The target is a DUF1904 domain-containing protein from Bacillota.

Target sequence: MPQLRFHGVKKEQIKKFSKDLVDELATLIGCPRDHFVLEAIGSNYIFDGEEIEGYPFIEFAWFDRGLEVQDSAAQIVTKHIKSVGYHEVEVAFMVYETRKYYENGQHY

Starting minibinder: DDMDDADITILEADDRLATFRADGAGRELYYQAVLNSSADSVTAFELDEEGQPAKPLDEGSELNRRLLREFRAWRAAQ

In silico complex, binder last:
């Protein structure tokens, strides 16, 4: 199940592009749309003792599909975030291992 | 770029997803295109040898614009 955690992106903006984003990623990855989890994360950014303004940082957690698909997924996410007015976007992939991912007490 | 003048054939389609064959520049390439909810753009992927989407087609390309027009025309004829 691909899980996207959006830091530094407003919830209402994610809602605006979420349907198209999921359609494109589901087509790219070849999995059902209902496998995608999108989370808007409320984050407070701290630098040198002060609160600072955040920026778009997206954690994309999934089971590995190879670098070419990964590159395409990053480009799709970046496109949608830029489409709502952001200029700098960071995407980091985290790969699940089946023996470390549990559903209802059972690993995959 | 060299596929800008390709002959485009729809192989299969529904209201959001279409598969195209592009014949041009001595090559035959396959694309799968997702129509956005506003029906004013497509996100398209070149298919690999196993038929899996992999490489995105540049959204600013002439071929992308042609795929959008062909997909919209196909939908209008349904």
């Amino acid at each position: 199940m691909p899980q996207l955690r959006f830091h530094g992106v407003k919830k209402e903006q994610i809602k605006k592009f979420s349907k198209d984003l999921v359609d494109e990623l589901a087509t790219l990855i070849g999995c059902p749309r209902d496998h995608f989890v999108l989370e808007a994360i409320g984050s407070n950014y701290i630098f040198d003792g002060e609160e600072i303004e955040g920026y778009p940082f997206i954690e994309f957690a999934w089971f590995d599909r190879g670098l070419e698909v990964q590159d395409s997924a990053a480009q799709i996410v970046t496109k949608h975030i830029k489409s709502v007015g952001y200029h700098e976007v960071e995407v980091a992939f985290m790969v699940y291992e089946t023996r470390k991912y549990y559903e209802n007490g059972q690993h995959y | 770029d060299d596929m800008d003048d390709a002959d485009i054939t729809i192989l299969e389609a529904d209201d959001r997803l279409a598969t195209f064959r592009a014949d041009g520049a001595g090559r035959e390439l396959y694309y799968q295109a997702v129509l956005n909810s506003s029906a004013d753009s497509v996100t398209a992927f070149e298919l690999d040898e196993e038929g899996q989407p992999a490489k995105p087609l540049d959204e600013g390309s002439e071929l992308n614009r042609r795929l959008l027009r062909e997909f919209r025309a196909w939908r209008a004829a349904q």

Every structure and binding outcome here is a computer prediction, with nothing measured.

Would you expect Asn36Lys + Ala54Lys to loosen this binder's hold? In the binder's loops, Asn36 grazes target Asp20, while Ala54 rests against target Glu68 and makes a backbone hydrogen bond to target Ser72. Yes, the predicted hold loosens. No reliable bound structure emerges, so we cannot tell which lysine is responsible.

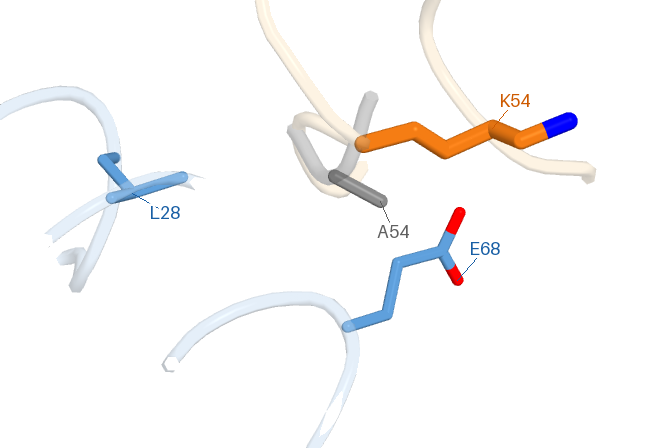
Ala54Lys on the earlier pose near target Leu28 and Glu68, with the old side chain gray, the new one orange and target residues blue. The close-ups each come from a single predicted structure, whose polar contacts are dashed; only those that persist from model to model count as bonds in the text.

Does Asn36Lys + Glu59Asp make the association less stable? Asn36 again sits by target Asp20, and loop residue Glu59 forms a salt bridge with target Lys79. Yes, much less stable in the prediction, with no dependable placement. Lys36 is common to both setbacks and aspartate keeps the negative charge, so suspicion falls on the lysine, though neither mutation is isolated.

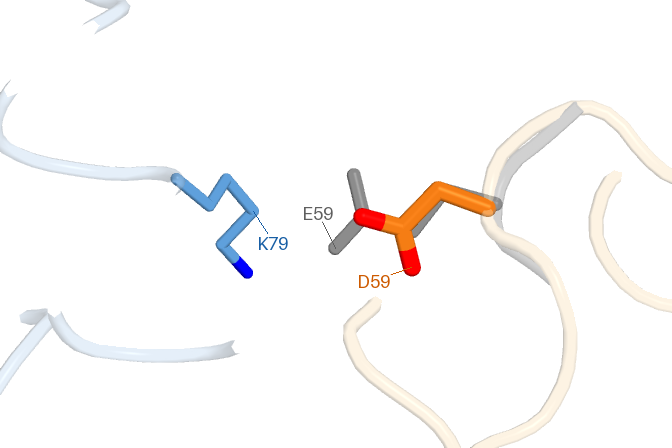
Glu59Asp on the earlier pose, beside target Lys79.

What is your verdict on Pro53Asp + Glu59Ala: help, hindrance or neither? Loop residue Pro53 lies against target Leu28, and Glu59 pairs with target Lys79. A large predicted hindrance. The bound arrangement is uncertain, but putting a charge beside leucine and deleting a salt bridge could both be costly.

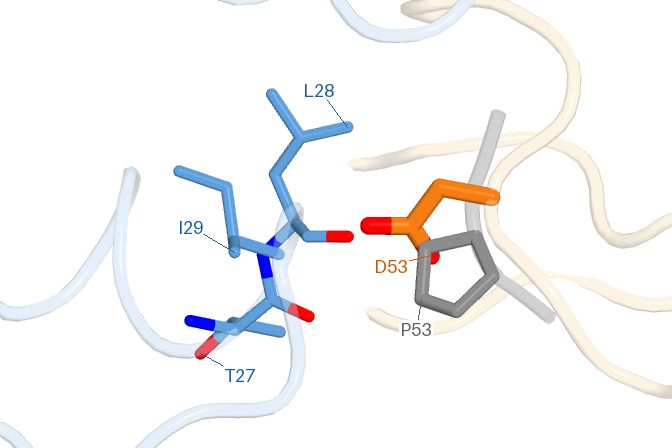
Pro53Asp on the earlier pose, near target Thr27, Leu28 and Ile29.

Would Leu17Glu + Ser37Glu loosen the hold? Leu17, on the binder's second strand, brushes target Thr27, while loop residue Ser37 hydrogen-bonds to target Asp20 through backbone and side chain. Yes, the modelled hold loosens greatly, leaving no convincing complex. Repulsion between the new Glu37 and target Asp20 is one plausible cause.

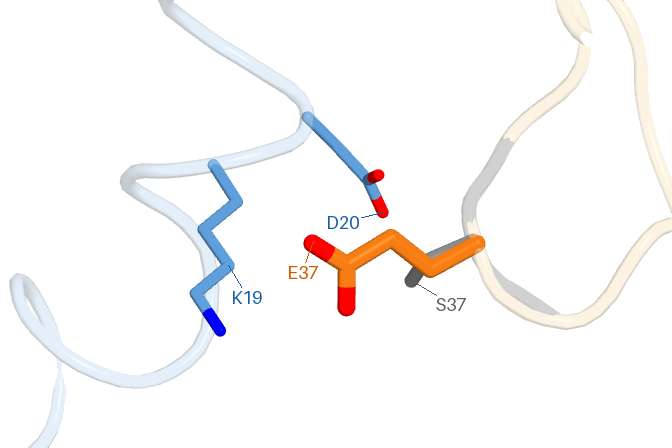
Ser37Glu on the earlier pose, beside target Lys19 and Asp20.

Does Val34Ala + Ser37Pro + Thr43Tyr + Pro56Ala destabilize the association? Third-strand Val34 contacts target Asp23, Glu24 and Thr27, and Ser37 bonds to target Asp20. Fourth-strand Thr43 hydrogen-bonds to target Glu24 and Lys79, and loop residue Pro56 meets target Ser72. Yes, predicted stability falls. Lost packing and hydrogen bonds may contribute, but there is no trustworthy structure to check.

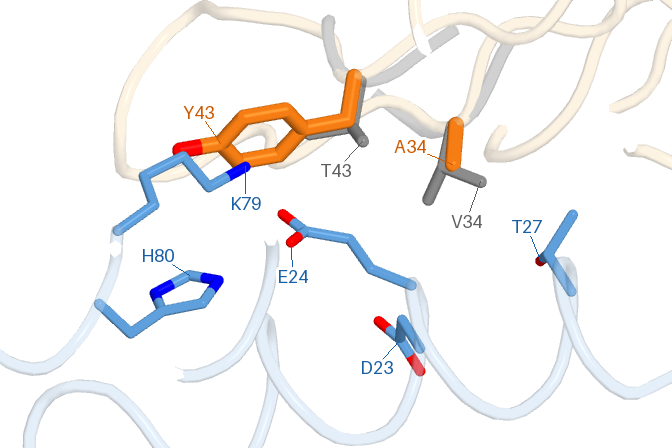
Thr43Tyr + Val34Ala on the earlier pose, with target Asp23, Glu24, Thr27 and Lys79.

How would you judge Gln32Tyr + Pro53Val + Ala54Tyr + Pro56Leu? Third-strand Gln32 touches target Thr27, Pro53 touches target Leu28, and Ala54 and Pro56 together cover target Glu68 and Ser72. A predicted help, and this becomes the best design so far. Leu56 reaches beyond target Ser72 to Gln75 and Ile76, and binder Thr43 also gains that isoleucine. The other new residues keep their packing partners, although Tyr54 loses the backbone hydrogen bond. Broader nonpolar contact may outweigh that loss.

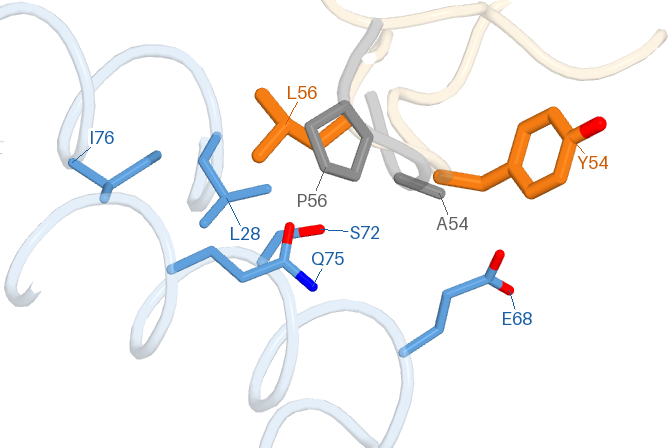
Pro56Leu + Ala54Tyr against target Leu28, Glu68, Ser72, Gln75 and Ile76.

Would you expect Phe45Val + Leu56Glu to loosen this new design's hold? Fourth-strand Phe45 covers target Thr27, Leu28 and Ile76, while Leu56 spans target Ser72, Gln75 and Ile76. Yes, it loosens in the prediction. Glu56 touches target Leu28 and hydrogen-bonds to target Ser72, but binder positions 43, 45 and 56 all lose target Ile76, and Thr43 loses its hydrogen bonds. This patch probably needs substantial nonpolar side chains.

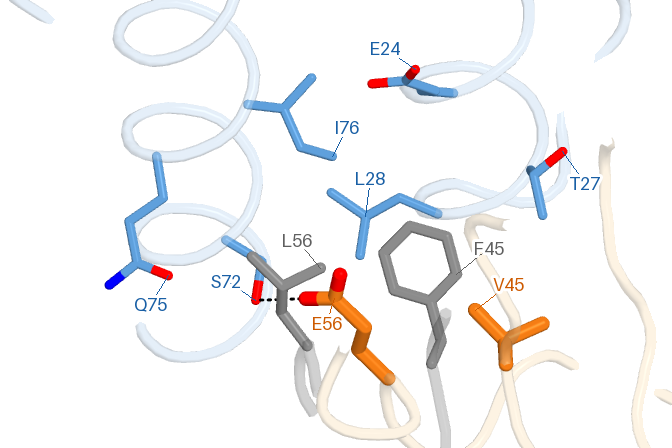
Phe45Val + Leu56Glu among target Thr27, Leu28, Ser72 and Ile76.

Does Thr43Lys + Leu56Tyr make the complex less stable? Thr43 bonds to target Glu24 and Lys79, and both old residues touch target Ile76. Yes, computed stability drops sharply, and the binder finds no clear position. The new lysine may repel target Lys79, and either larger side chain could crowd the interface.

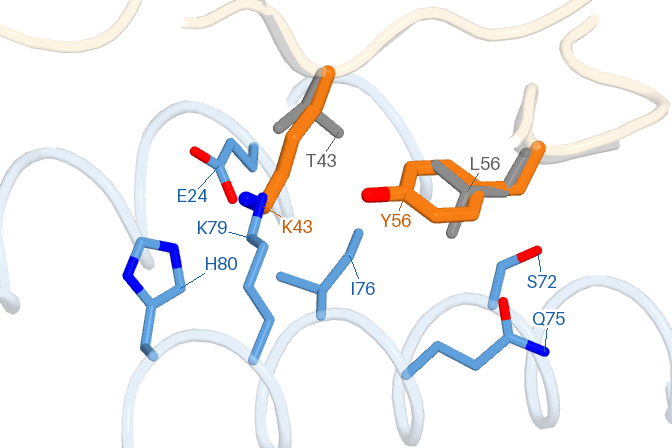
Thr43Lys + Leu56Tyr on the earlier pose, with target Glu24, Ser72, Ile76 and Lys79.

Is Val53Pro + Tyr54Thr a help, a hindrance or neither? Val53 leans on target Leu28, and Tyr54 on target Glu68. A large help to predicted binding, and both mutations are carried forward. Those contacts persist, Thr54 recovers the backbone hydrogen bond to target Ser72, and binder Lys55 now meets target Glu68, although binder Thr43 leaves target Ile76. The restored proline and smaller threonine may together seat the loop better against the target's helix.

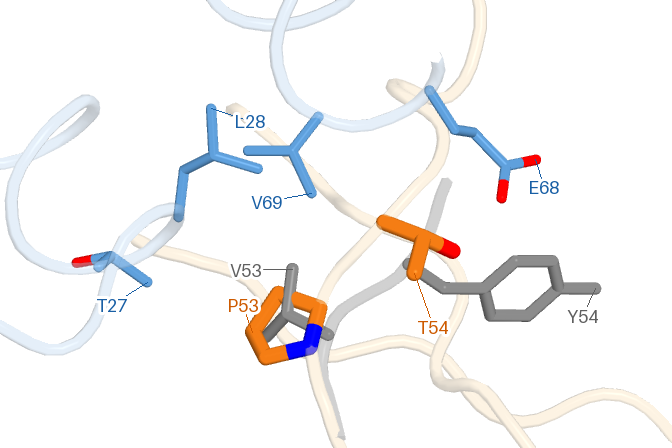
Tyr54Thr + Val53Pro beside target Thr27, Leu28, Glu68 and Val69.

Should Tyr32Lys + Ala39Gly loosen the hold? Tyr32 lies against target Thr27, while loop residue Ala39 has no lasting target contact. No, the predicted hold tightens, making this the best design so far. Lys32 still meets target Thr27, and Gly39 remains without a steady partner. Binder Thr43 regains target Ile76, while binder Val34 leaves target Thr27. These contacts do not clearly explain the gain, though positive charge may suit this acidic target helix.

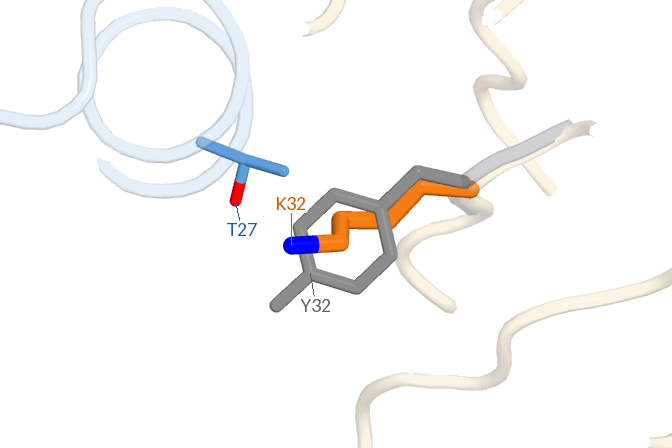
Tyr32Lys next to target Thr27.

Does Val34Glu + Phe45Tyr weaken the association? Val34 now rests on target Glu24, and Phe45 on target Thr27, Leu28 and Ile76. Yes, it is predicted to be far weaker, with no credible docking. Glutamate would face another acid, and tyrosine could bury a hydroxyl among nonpolar groups, so either might be responsible.

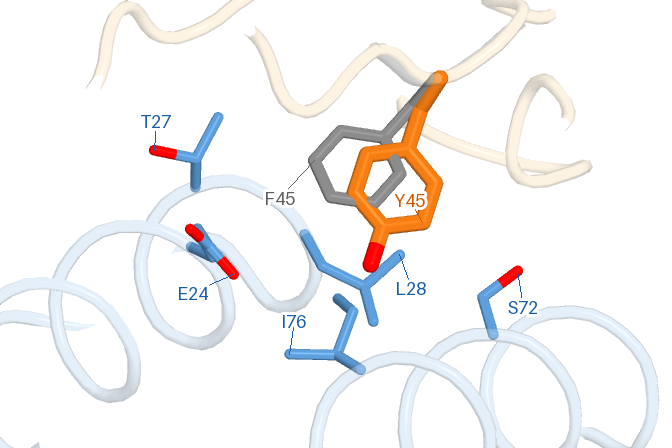
Phe45Tyr on the earlier pose, among target Glu24, Thr27, Leu28, Ser72 and Ile76.

Could you give me your verdict on Asn36Asp + Pro53Glu + Leu56Ser + Glu59Lys? The old residues respectively skim target Asp20, touch target Leu28, span target Ser72, Gln75 and Ile76, and pair with target Lys79. A major predicted hindrance. The geometry is unresolved, but the variant likely sacrifices nonpolar packing while placing like charges near target Asp20 and Lys79.

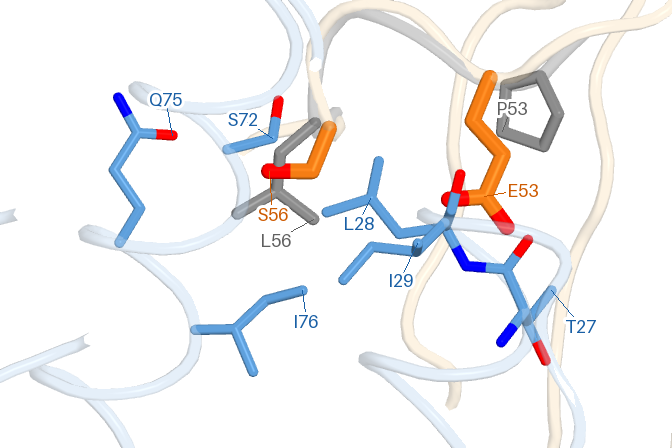
Pro53Glu + Leu56Ser on the earlier pose, with target Leu28, Ser72, Gln75 and Ile76.

Would you expect a looser hold from Arg16Leu + Glu59Lys? Loop residue Arg16 forms a salt bridge with target Asp23, as Glu59 does with target Lys79. Yes, the computed hold is far looser, with no settled arrangement. Neither replacement can keep its salt bridge, which probably matters, although their separate costs are unknown.

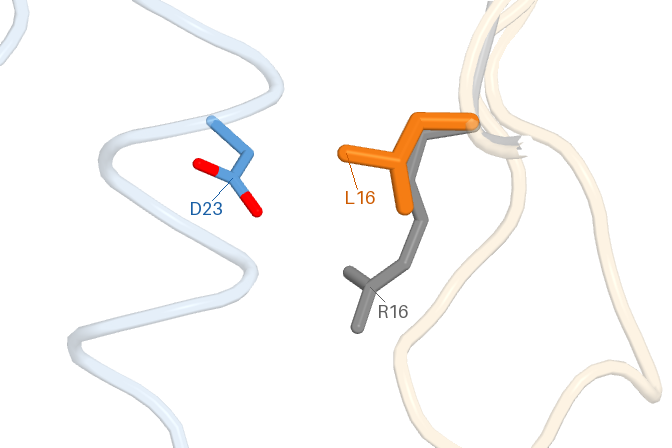
Arg16Leu on the earlier pose, beside target Asp23.

Does Leu17Arg + Val34Ile make the association less stable? Leu17 only just reaches target Thr27, and Val34 contacts target Glu24. No, predicted stability is about the same, and the variant is not kept. Arg17 hydrogen-bonds to target Thr27, and Ile34 spreads over target Asp23, Glu24 and Thr27, while binder Thr43 loses target Ile76. Added contacts need not bring a net gain.

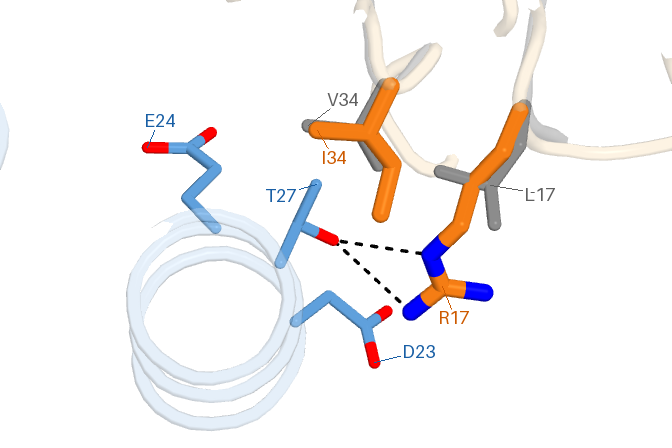
Val34Ile + Leu17Arg with target Asp23, Glu24 and Thr27.

Would you call Asp5Asn + Ile8Val + Thr54Ala + Glu59Asp a help or a hindrance? Loop residue Asp5 and first-strand Ile8 lack steady target partners, Thr54 meets target Glu68 and Ser72, and Glu59 pairs with target Lys79. Neither, really, in the prediction, so the best design so far stands. Ala54 preserves the packing and the backbone hydrogen bond, suggesting that threonine's hydroxyl is dispensable. Asp59 loses its packing against target Lys79 but retains the salt bridge, which may suffice.

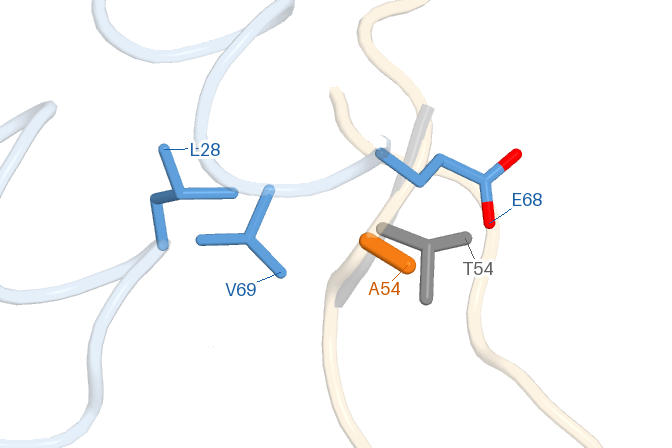
Thr54Ala near target Leu28, Glu68 and Val69.

Will Pro53Phe + Glu59Asp loosen the hold? Pro53 sits against target Leu28, and Glu59 against target Lys79. Yes, the predicted hold loosens greatly. Phe53 adds contacts with target Glu68, Val69 and Ser72, but binder Thr54 and Lys55 lose target Glu68, and Thr54's backbone bond to target Ser72 disappears. Since Asp59 keeps its salt bridge and is tolerated in the previous variant, the likelier cause is the bulky ring displacing its neighbors.

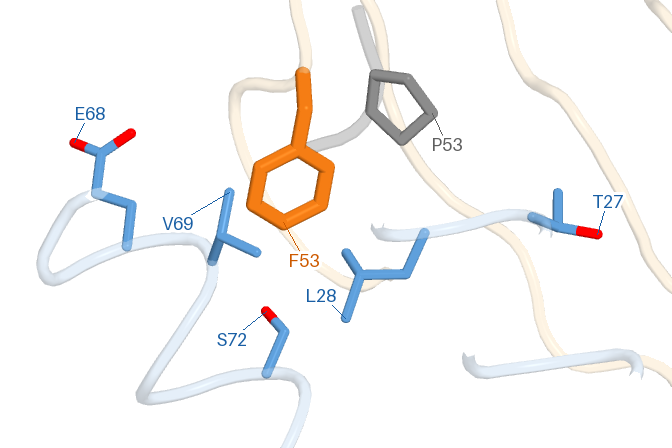
Pro53Phe among target Thr27, Leu28, Glu68, Val69 and Ser72.

Does Leu17Phe + Thr43Arg + Pro53Leu + Glu59Ile destabilize the complex? Leu17 grazes target Thr27, Thr43 bonds to target Glu24 and Lys79, Pro53 touches target Leu28, and Glu59 pairs with target Lys79. Yes, modelled stability falls steeply, and no reliable placement remains. Among several possible causes, target Lys79 would lose its acidic partner and gain a bulky, positive neighbor.

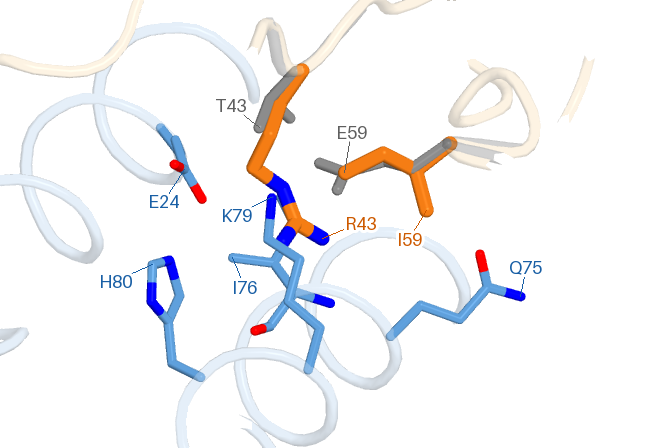
Thr43Arg + Glu59Ile on the earlier pose, with target Glu24, Ile76 and Lys79.

What do you make of Leu17Asn + Thr43Pro: help, hindrance or neither? Leu17 brushes target Thr27, while Thr43 bonds to target Glu24 and Lys79 and touches target Ile76. A severe predicted hindrance. Asn17 keeps its faint contact, but Pro43 has no steady partner. Binder Asn36 picks up target Asp20 and Glu24, yet binder Ser37, Thr54 and Leu56 all shed contacts. Proline lacks both a hydroxyl and a backbone NH, so it probably distorts the strand besides removing the bonds.

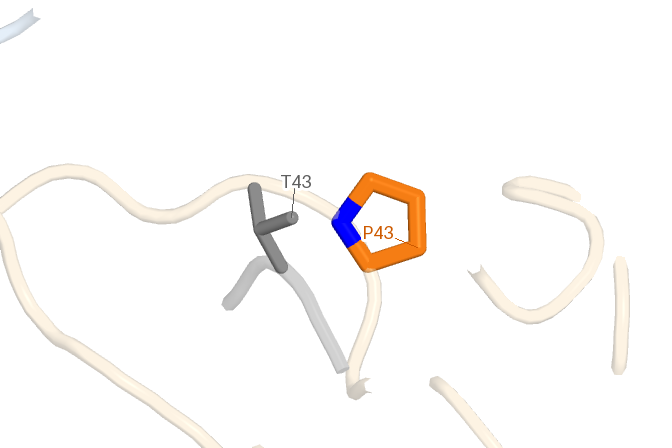
Thr43Pro, with the old binder laid onto the new pose.

Would you expect Ser37Tyr + Lys55Ser to loosen the hold? Ser37 hydrogen-bonds to target Asp20, and loop residue Lys55 lies against target Glu68. No, the predicted hold is essentially unchanged, and neither mutation is kept. Tyr37 retains the backbone bond, lies along target Lys19, Asp20 and Asp23, and hydrogen-bonds to the last of these. Ser55 bonds to target Glu68, while binder Thr43 loses target Ile76. The gains and losses may simply cancel.

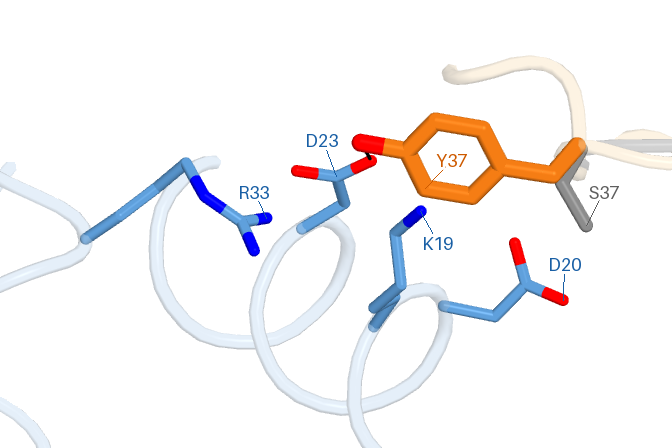
Ser37Tyr with target Lys19, Asp20, Asp23 and Arg33.

The best design overall carries Gln32Lys + Ala39Gly + Ala54Thr + Pro56Leu relative to the start. It is predicted to bind far better, through a confidently modelled interface.

Final sequence: DDMDDADITILEADDRLATFRADGAGRELYYKAVLNSSGDSVTAFELDEEGQPTKLLDEGSELNRRLLREFRAWRAAQ

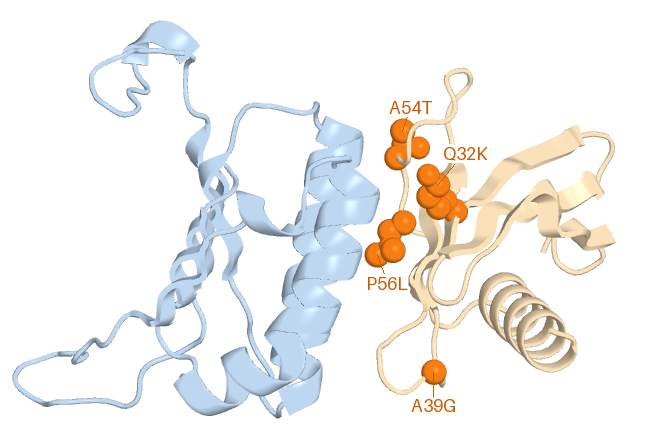
The final complex, with the target pale blue, the binder pale orange and side chains that differ from the start as orange spheres.

So what does this target want from a binder? The predictions favor nonpolar cover for its helical residues Leu28 and Ile76, supplied by binder Phe45, Leu56 and a compact Pro53. Beside them, a small threonine or alanine at binder position 54 goes with a backbone hydrogen bond to target Ser72.

Around that center, they favor matched polar partners: Thr43 for target Glu24 and Lys79, an acid at position 59 for target Lys79, Arg16 for target Asp23, and serine or tyrosine at position 37 for target Asp20. Valine or isoleucine fits binder position 34, and Lys32 with Gly39 is favored as a pair.

Because the mutations come in groups, the warnings are inferences. The predictions disfavor variants with acids at binder positions 34, 37 or 53, a bulky ring at 53, polar residues at 56, valine or tyrosine at 45, large residues or proline at 43, or broken salt bridges at 16 and 59.